# Side-chain changes in a minibinder against TsaE

The target was the tRNA threonylcarbamoyladenosine biosynthesis protein TsaE.

Target sequence: MTNGAQLTLFLPDDAATNHLARQFAHHAYPGMVLLLEGGIGAGKTHFARAFIRERLGAEIDVPSPTYTLVQTYEDDAGDIWHADLYRLGHPDEVAELGLVSAFETAICLIEWPDRLGNQIPLGAIRITLRPEAEGRNAILDFGPNDELRAEIGATGT

Starting binder sequence: MPRPRVRARNTRRLLARLLQEAYEALERLKRRGGRLDERLRRDIEEMLEVIGRHFPEFLREPRYRRKFEYIARELQ

Modelled complex:
């Protein structure tokens, strides 16, 4: 099993988090699945909001999907699915929500991806945010996505 | 070009569960004589707004509508 090298970045503030999210958004494509990991308050929703606004415009309202479970955003370059799976109650809900199909056809931002269990698609990109002093660390696992890893790594100073 | 449209997806099972959990949380506070802290109140208000705005068909069923309205009244 190929496991791409992790990239670890220190994000000193929200602006740095926004910048990283915009870099991912710039390179996003239908079928890209971002798994957003981290505890409550780690910045997962902040990252997702910045990503969506970069793709769709700064004016768009991006509410938390905590109570909707999934929110979908139409986009000419590929629809965006933003899911918060913290409250997922049963494994069959993943398919019922259309997520299995979306992993193949849309850009997916998945908070609390542990709830997916063995339904995590191959090639998903894992982004772990951990609070660190005054900012946070982002641990990026690109799996087999070597080109994306190189592109994201190049935009880091 | 049309403005991007946000669509919400959920299951009836989870929506019913969200209402039940909010109901039980409020009932526990009433039994203890506790006060609804600001974070919990805001979370429940957001849940109600989401359901009312994005899932109005769910509220056509009277048992869910009544619970929804009860919770809203308890928040004042």
């Amino acid at each position: 099993m190929t496991n791409g090298a992790q990239l670890t970045l220190f994000l000193p503030d929200d602006a740095a988090t926004n910048h990283l999210a915009r870099q991912f958004a710039h390179h996003a494509y239908p079928g890209m699945v971002l798994l957003l990991e981290g505890g409550i308050g780690a910045g997962k929703t902040h990252f997702a909001r910045a990503f969506i606004r970069e793709r769709l415009g700064a004016e768009i309202d991006v509410p938390s999907p905590t109570y909707t479970l999934v929110q979908t955003y139409e986009d000419d370059a590929g629809d965006i699915w933003h899911a918060d799976l913290y409250r997922l109650g049963h494994p069959d809900e993943v398919a019922e929500l259309g997520l299995v199909s979306a992993f193949e056809t849309a850009i997916c931002l998945i908070e609390w991806p542990d709830r997916l269990g063995n339904q995590i698609p191959l090639g998903a990109i894992r982004i772990t945010l951990r609070p660190e002093a005054e900012g946070r660390n982002a641990i990026l696992d690109f799996g087999p996505n070597d080109e994306l890893r190189a592109e994201i790594g190049a935009t880091g100073t | 070009m049309p403005r991007p449209r946000v669509r919400a997806r959920n299951t009836r099972r989870l929506l019913a569960r969200l209402l039940q959990e909010a109901y039980e949380a409020l009932e526990r506070l009433k039994r203890r004589g506790g006060r609804l802290d600001e974070r919990l109140r805001r979370d429940i208000e957001e849940m109600l707004e989401v359901i009312g705005r994005h899932f109005p068909e769910f509220l056509r069923e009277p048992r869910y509508r009544r619970k929804f309205e009860y919770i809203a009244r308890e928040l004042q």

None of these binders was made or assayed, and all structures and effects on binding are predictions.

## Val6→Leu/Asp43→Leu/Glu46→Ile

In the starting binder, the first baseline, Val6 of the N-terminal loop lay against target Gln71 and Tyr73. On binder helix 2, Glu46 rested on target Tyr67, which Asp43 only grazed. The model rated the mutant far less likely to bind, and it was set aside. It could not be placed reliably, so no single change could be blamed.

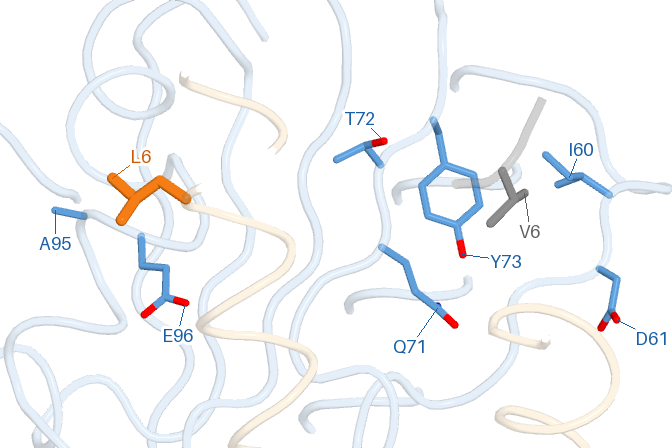
Val6→Leu laid onto the baseline pose, with the old side chain gray, the new one orange and target residues, including Gln71 and Tyr73, blue. Throughout, dashed lines are the polar contacts of just the one model drawn; a bond that most other predictions lack is treated as absent in the text.

## Asn10→His

The binder's loop residue Asn10 hydrogen-bonded to the backbone of target Tyr67 and Thr68. Histidine made binding far less likely in the model, so asparagine stayed. No dependable pose emerged, perhaps because the larger, rigid ring could not reproduce the amide's bonding geometry.

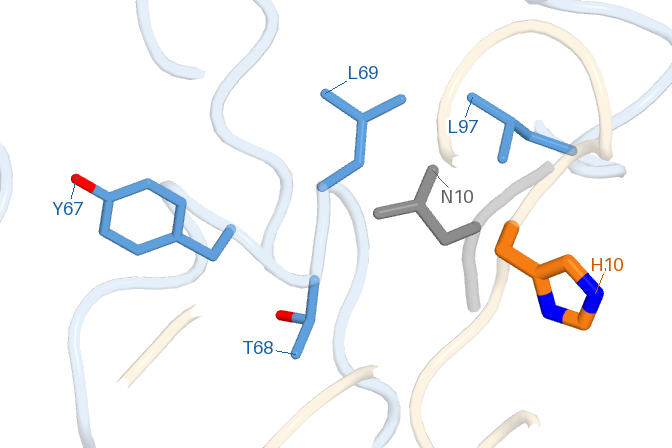
Asn10→His beside target Tyr67, Thr68 and Leu69.

## Met1→Arg/Arg9→Ile/Arg63→Glu

Binder Arg9 paired its backbone with target Val70 and touched target Trp81 and Leu97. The binder's Met1 brushed target Asp76, while its Arg63, in helix 4, had no stable partner. The predicted likelihood of binding hardly moved, and the baseline stood. Ile9 kept arginine's contacts and added target Thr72, suggesting that this site did not need a positive charge.

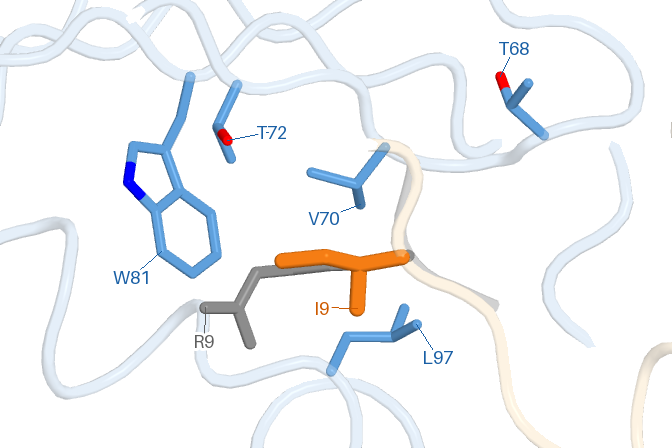
Arg9→Ile among target Val70, Thr72, Trp81 and Leu97.

## Arg7→Glu/Leu14→Lys/Leu15→Val

Binder Arg7 paired with the backbone of target Thr72 and formed a salt bridge to target Glu74. In binder helix 1, Leu14 touched target Leu69 and Arg87, whereas Leu15 made no lasting contact. Far less likely to bind by the model, the mutant was discarded. It had no reliable pose, but both new charges could have been repelled: Glu7 by target Glu74, and Lys14 by target Arg87.

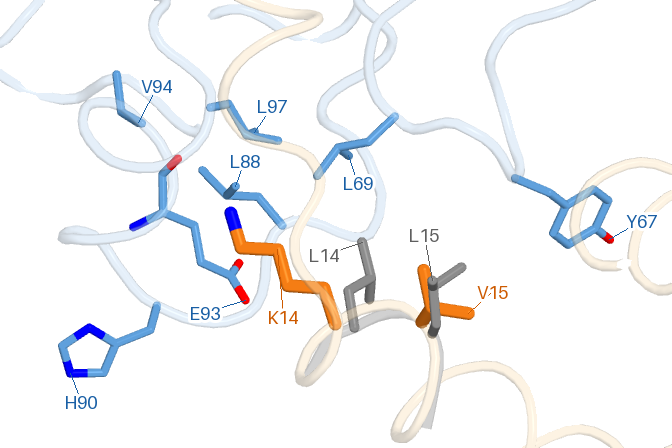
Leu14→Lys/Leu15→Val laid onto the baseline pose near target Leu69, Leu88 and Glu93.

## Arg7→Glu/Arg13→Asn/Leu14→Tyr

Here binder Arg7 and Leu14 changed along with Arg13, which reached from helix 1 to form salt bridges with target Asp92, Glu93 and Glu96. Binding was predicted to be much less likely, and the baseline was kept. The model found no convincing placement. Removing both arginines plausibly spoiled the charge match with the acidic target surface, though tyrosine's bulk may also have mattered.

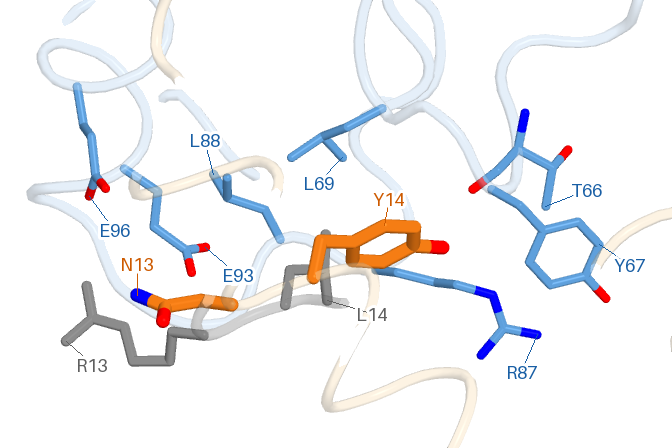
Arg13→Asn/Leu14→Tyr laid onto the baseline pose near target Leu69, Arg87, Glu93 and Glu96.

## Arg17→Lys

Arg17, in binder helix 1, only skimmed target Gly89. The lysine mutant was about as likely to bind, by the model, and was not adopted. Lys17 found no steady partner, and binder Arg13 lost its bridge to target Glu96. A swap that preserved charge at the rim was apparently tolerable.

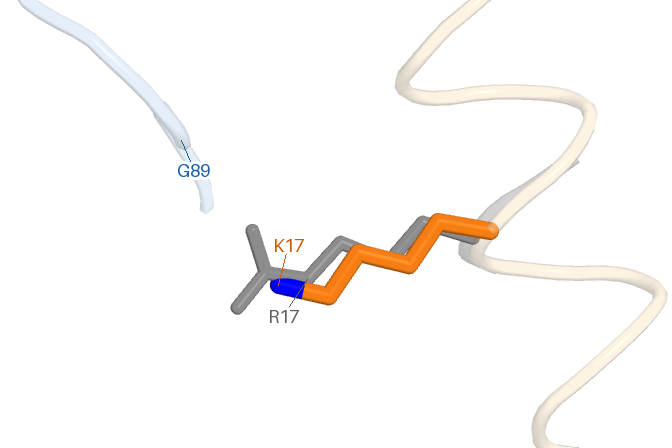
Arg17→Lys near target Gly89.

## Arg9→Ile/Leu14→Val/Val50→Thr

Binder Arg9 lay over target Val70, Trp81 and Leu97, binder Leu14 over target Leu69 and Arg87, and helix 2's Val50 over target Tyr67 and Thr68. The model judged this mutant more likely to bind, and it became the baseline.

Ile9 again added target Thr72, Val14 exchanged target Arg87 for Glu93, and Thr50 kept valine's partners. Binder Arg17 gained a salt bridge to target Glu93, and binder Asp43 a backbone hydrogen bond to target Tyr67. The smaller Val14 may have let helix 1 settle against the acidic patch, although no change was tested alone.

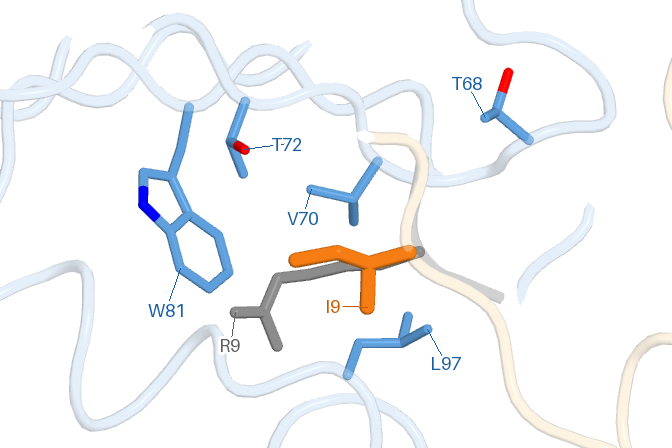
Arg9→Ile with target Val70, Thr72, Trp81 and Leu97.

## Thr11→Asn

Thr11, in the binder loop just ahead of helix 1, leaned on target Glu96. With asparagine, the modelled likelihood of binding fell, so threonine remained. Asn11 hydrogen-bonded to that glutamate, but binder Ile9 lost target Leu97 and binder Arg13 lost its bridge to target Glu93. The new bond seemingly did not repay the disturbance to its neighbors.

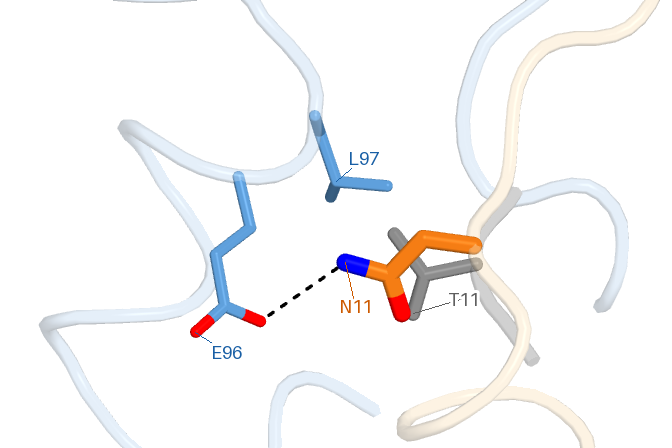
Thr11→Asn beside target Glu96 and Leu97.

## Arg13→Leu/Arg39→Glu/Phe55→Ile

Binder Arg13 bridged target Asp92, Glu93 and Glu96. The binder's Arg39, in helix 2, lacked a steady contact, and its loop residue Phe55 grazed target Thr68. This mutant came out far less likely to bind in the prediction and was dropped. No trustworthy pose was obtained. Putting a hydrophobic leucine beside clustered carboxylates was the most plausible cause, though not an isolated one.

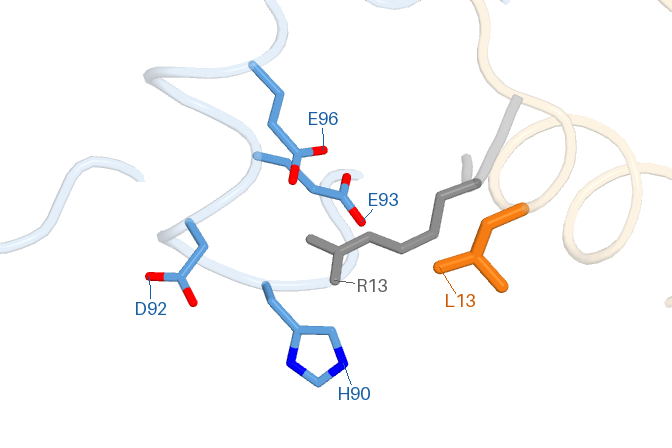
Arg13→Leu facing target His90, Asp92, Glu93 and Glu96.

## Thr50→Trp

Thr50 of binder helix 2 sat against target Tyr67 and Thr68. Tryptophan sharply lowered the predicted likelihood of binding and was rejected. The model could not settle on a pose, and a space that accepted valine or threonine was probably too tight for an indole ring.

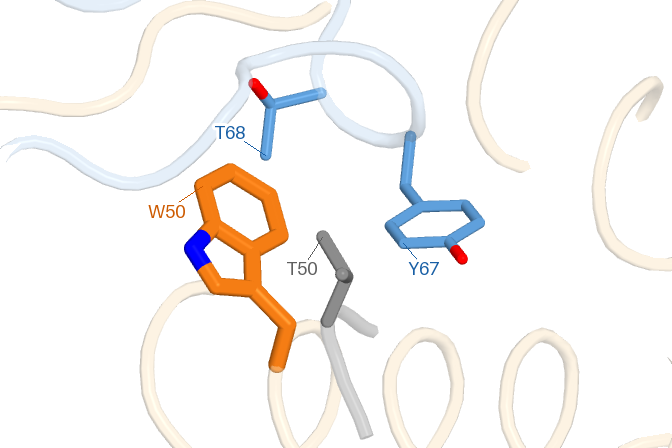
Thr50→Trp beside target Tyr67 and Thr68.

## Asn10→Tyr

Binder Asn10 still bonded to the backbone of target Tyr67 and Thr68. By the model, the tyrosine mutant was less likely to bind, and the baseline held. Tyr10 touched target Thr68 but made neither bond, and binder Arg5 lost its backbone pairing with target Glu74. As with histidine, a ring seemed poorly suited to bonding with this stretch of backbone.

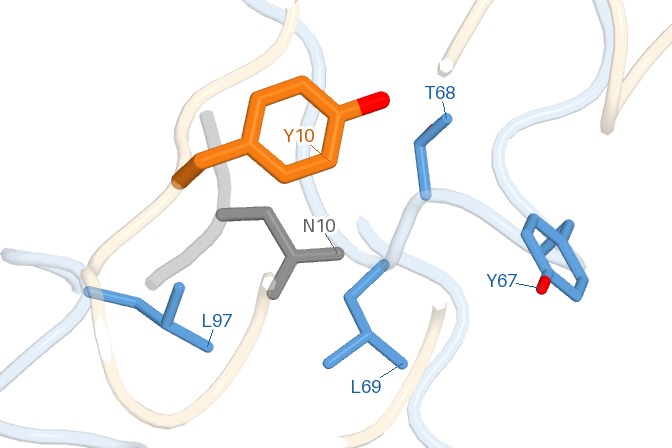
Asn10→Tyr near target Tyr67, Thr68 and Leu69.

## Leu19→Met/Glu38→Ala/Glu46→Asp

Of these helical binder residues, only Glu46 consistently met the target, at Tyr67. The changes left binding about equally likely in the model and were not retained. Asp46 kept that contact while Met19 and Ala38 stayed clear of the interface, which probably explained the indifference.

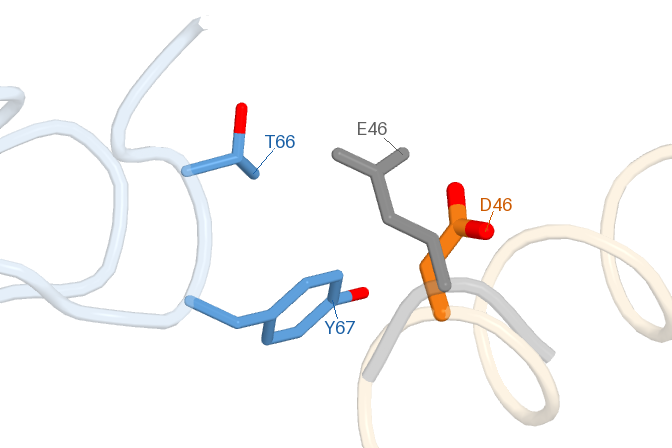
Glu46→Asp beside target Thr66 and Tyr67.

## Val6→Ile/Ile9→Tyr/Arg17→Ser

Binder Val6 touched target Tyr73, Ile9 covered the patch around target Trp81, and Arg17 engaged target Glu93 and the backbone of target Arg87. The mutant was predicted to be no more or less likely to bind, leaving the baseline in place. Tyr9 kept its backbone pairing but lost target Trp81 and Leu97, and Ser17 disengaged. New packing, including Ile6 on target Gln71, may have compensated.

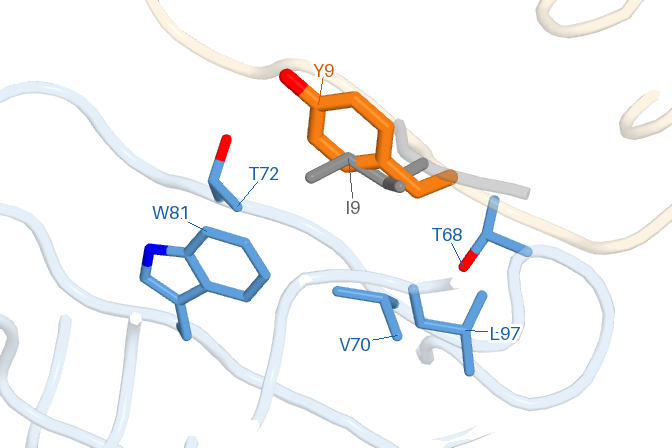
Ile9→Tyr with target Val70, Thr72, Trp81 and Leu97.

## Asn10→Thr/Leu18→Asn/Glu46→Val

All three binder residues met target Tyr67: Asn10 bonded to its backbone, while Leu18 of helix 1 and Glu46 of helix 2 lay against it. Binding became more likely, according to the model, and the changes were carried forward as the new baseline.

Thr10 kept the bond to the backbone of target Thr68, and Asn18 took over the bond to that of target Tyr67, which a leucine side chain cannot make. Val46 moved onto target Pro63, a nonpolar match. Binder Ala22 and Ile44 closed around target Tyr67, and binder Arg42 bridged to target Asp61. The gain may have reflected this whole rearrangement.

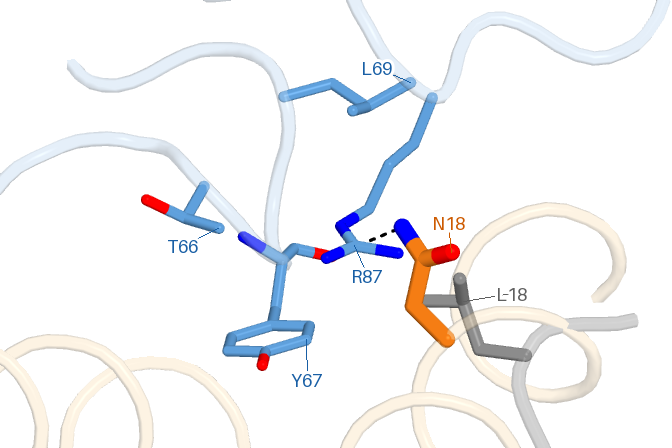
Leu18→Asn among target Thr66, Tyr67, Leu69 and Arg87.

## Arg7→His/Thr11→His/Leu40→Trp

Binder Arg7 bridged target Glu74, Thr11 touched target Glu96, and Leu40 of helix 2 lay on target Tyr67. The model found the mutant much less likely to bind, and it was not kept. His7 retained the backbone pairing but replaced the salt bridge with a hydrogen bond, His11 made only glancing contacts, and binder Arg13 lost target Asp92. Weaker charge pairing probably outweighed a new hydrogen bond from Trp40 to target Tyr67.

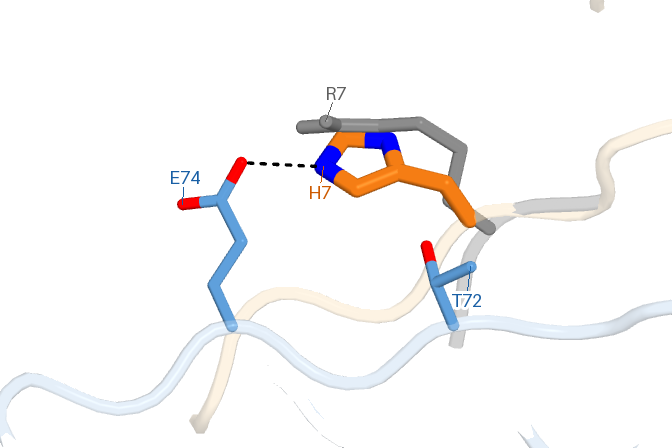
Arg7→His beside target Thr72 and Glu74.

## Asn18→Leu/Asp43→Glu/Val46→Glu

Binder Asn18 and Asp43 bonded to the backbone of target Tyr67 and Ser64, respectively, and Val46 covered target Pro63. These changes reduced the computed likelihood of binding, so the baseline stayed. Both side-chain bonds disappeared, Glu46 returned to target Tyr67, and binder Arg42 lost target Asp61. The mutant appeared to undo much of the earlier rearrangement.

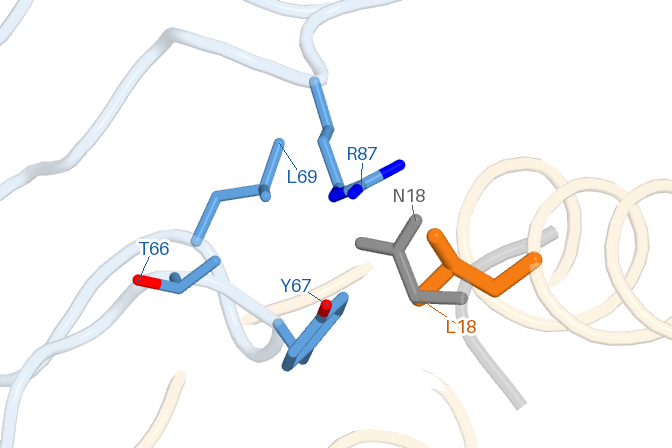
Asn18→Leu near target Tyr67 and Arg87.

## Pro4→Val/Thr10→Gln/Asn18→Tyr

The binder's loop residue Pro4 rested on target Leu56 and Ile60, while its Thr10 and Asn18 bonded to the target backbone. The mutant, predicted to be far less likely to bind, was discarded. Gln10 and Tyr18 still bonded to that backbone, but Val4 lost target Ile60, binder Ala22 and Ile44 left target Tyr67, and binder Arg42 lost its salt bridge. The longer side chains may have propped the helices away from their close fit.

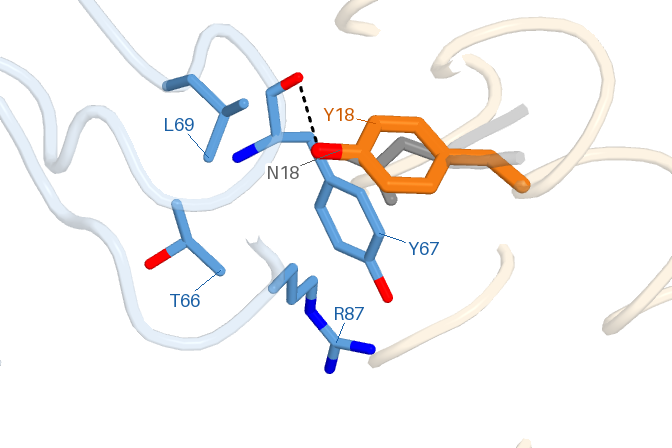
Asn18→Tyr near target Tyr67, Leu69 and Arg87.

## Phe58→Leu

Phe58, in binder helix 3, had no persistent contact with the target. Leucine made the design more likely to bind, by the model, and entered the baseline. Leu58 had no steady target partner either, so the contacts did not explain the gain. An effect on the binder's own packing was one possibility.

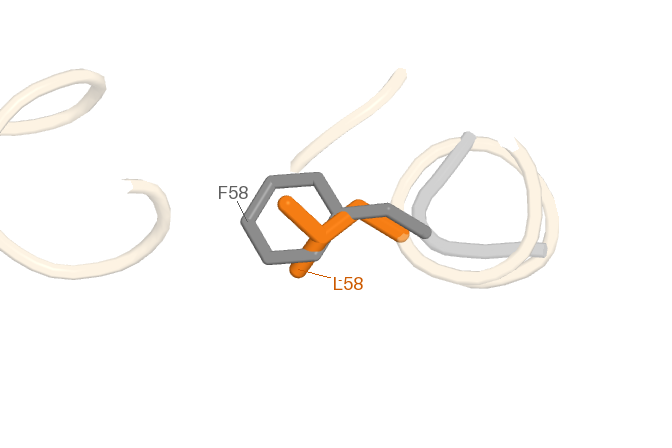
Phe58→Leu, with no target residue near enough to be drawn.

## Val14→Thr/Asn18→Leu/Val46→Glu

Binder Val14 touched target Leu69, Asn18 bonded to the backbone of target Tyr67, and Val46 lay on target Pro63. The predicted likelihood of binding dropped steeply, and the baseline was retained. Thr14 gained a hydrogen bond to target Glu93 and Leu18 packed broadly, but binder positions 10, 18 and 43 all lost their bonds to the target backbone, and Glu46 left the proline. The added contacts apparently could not replace these.

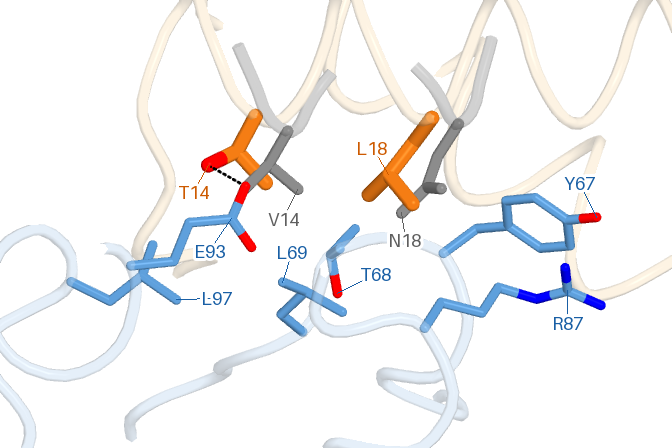
Val14→Thr/Asn18→Leu among target Tyr67, Leu69, Arg87 and Glu93.

## The final design and what TsaE favored

The best design combined Arg9→Ile/Asn10→Thr/Leu14→Val/Leu18→Asn/Glu46→Val/Val50→Thr/Phe58→Leu. The model rated it far more likely to bind than the starting binder and was confident of its interface.

Final binder sequence: MPRPRVRAITTRRVLARNLQEAYEALERLKRRGGRLDERLRRDIEVMLETIGRHFPELLREPRYRRKFEYIARELQ

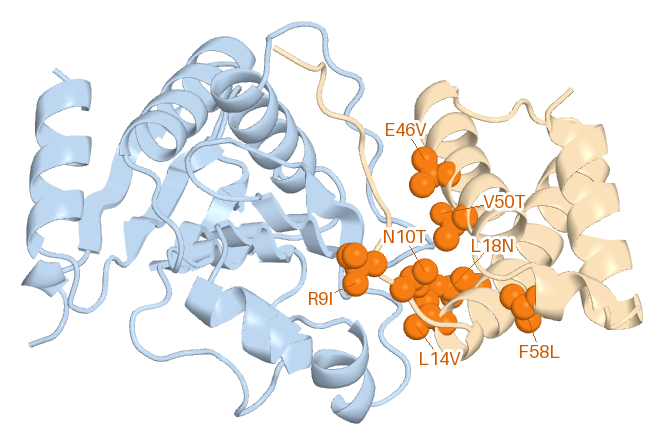
The final complex, with the target pale blue, the binder pale orange and side chains that differ from the start shown as orange spheres.

The predictions favored a binder loop whose backbone paired with target Thr72 and Val70 through positions 7 and 9. Arginine suited position 7, whereas position 9 accepted isoleucine, arginine or tyrosine. Nonpolar binder Pro4 and Val6 covered target Leu56, Ile60 and Tyr73. At the acidic patch around target Glu93 and Glu96, the model preferred binder Thr11 and Arg13, while Arg17 was replaceable.

Along target Ser64 to Thr68, it favored short polar side chains that bonded to the backbone: binder Thr10, Asn18 and Asp43. These were flanked by compact residues at binder positions 14, 46 and 50, while binder Ala22, Leu40, Ile44 and Met47 enclosed target Tyr67. Away from the interface, binder Leu58 was preferred to phenylalanine.

Single changes argued against rings at binder position 10, asparagine at 11 and tryptophan at 50. Combined changes, whose effects were harder to assign, argued against removing Arg7 or Arg13, enlarging positions 10 and 18 together, and restoring Leu18 with Glu46.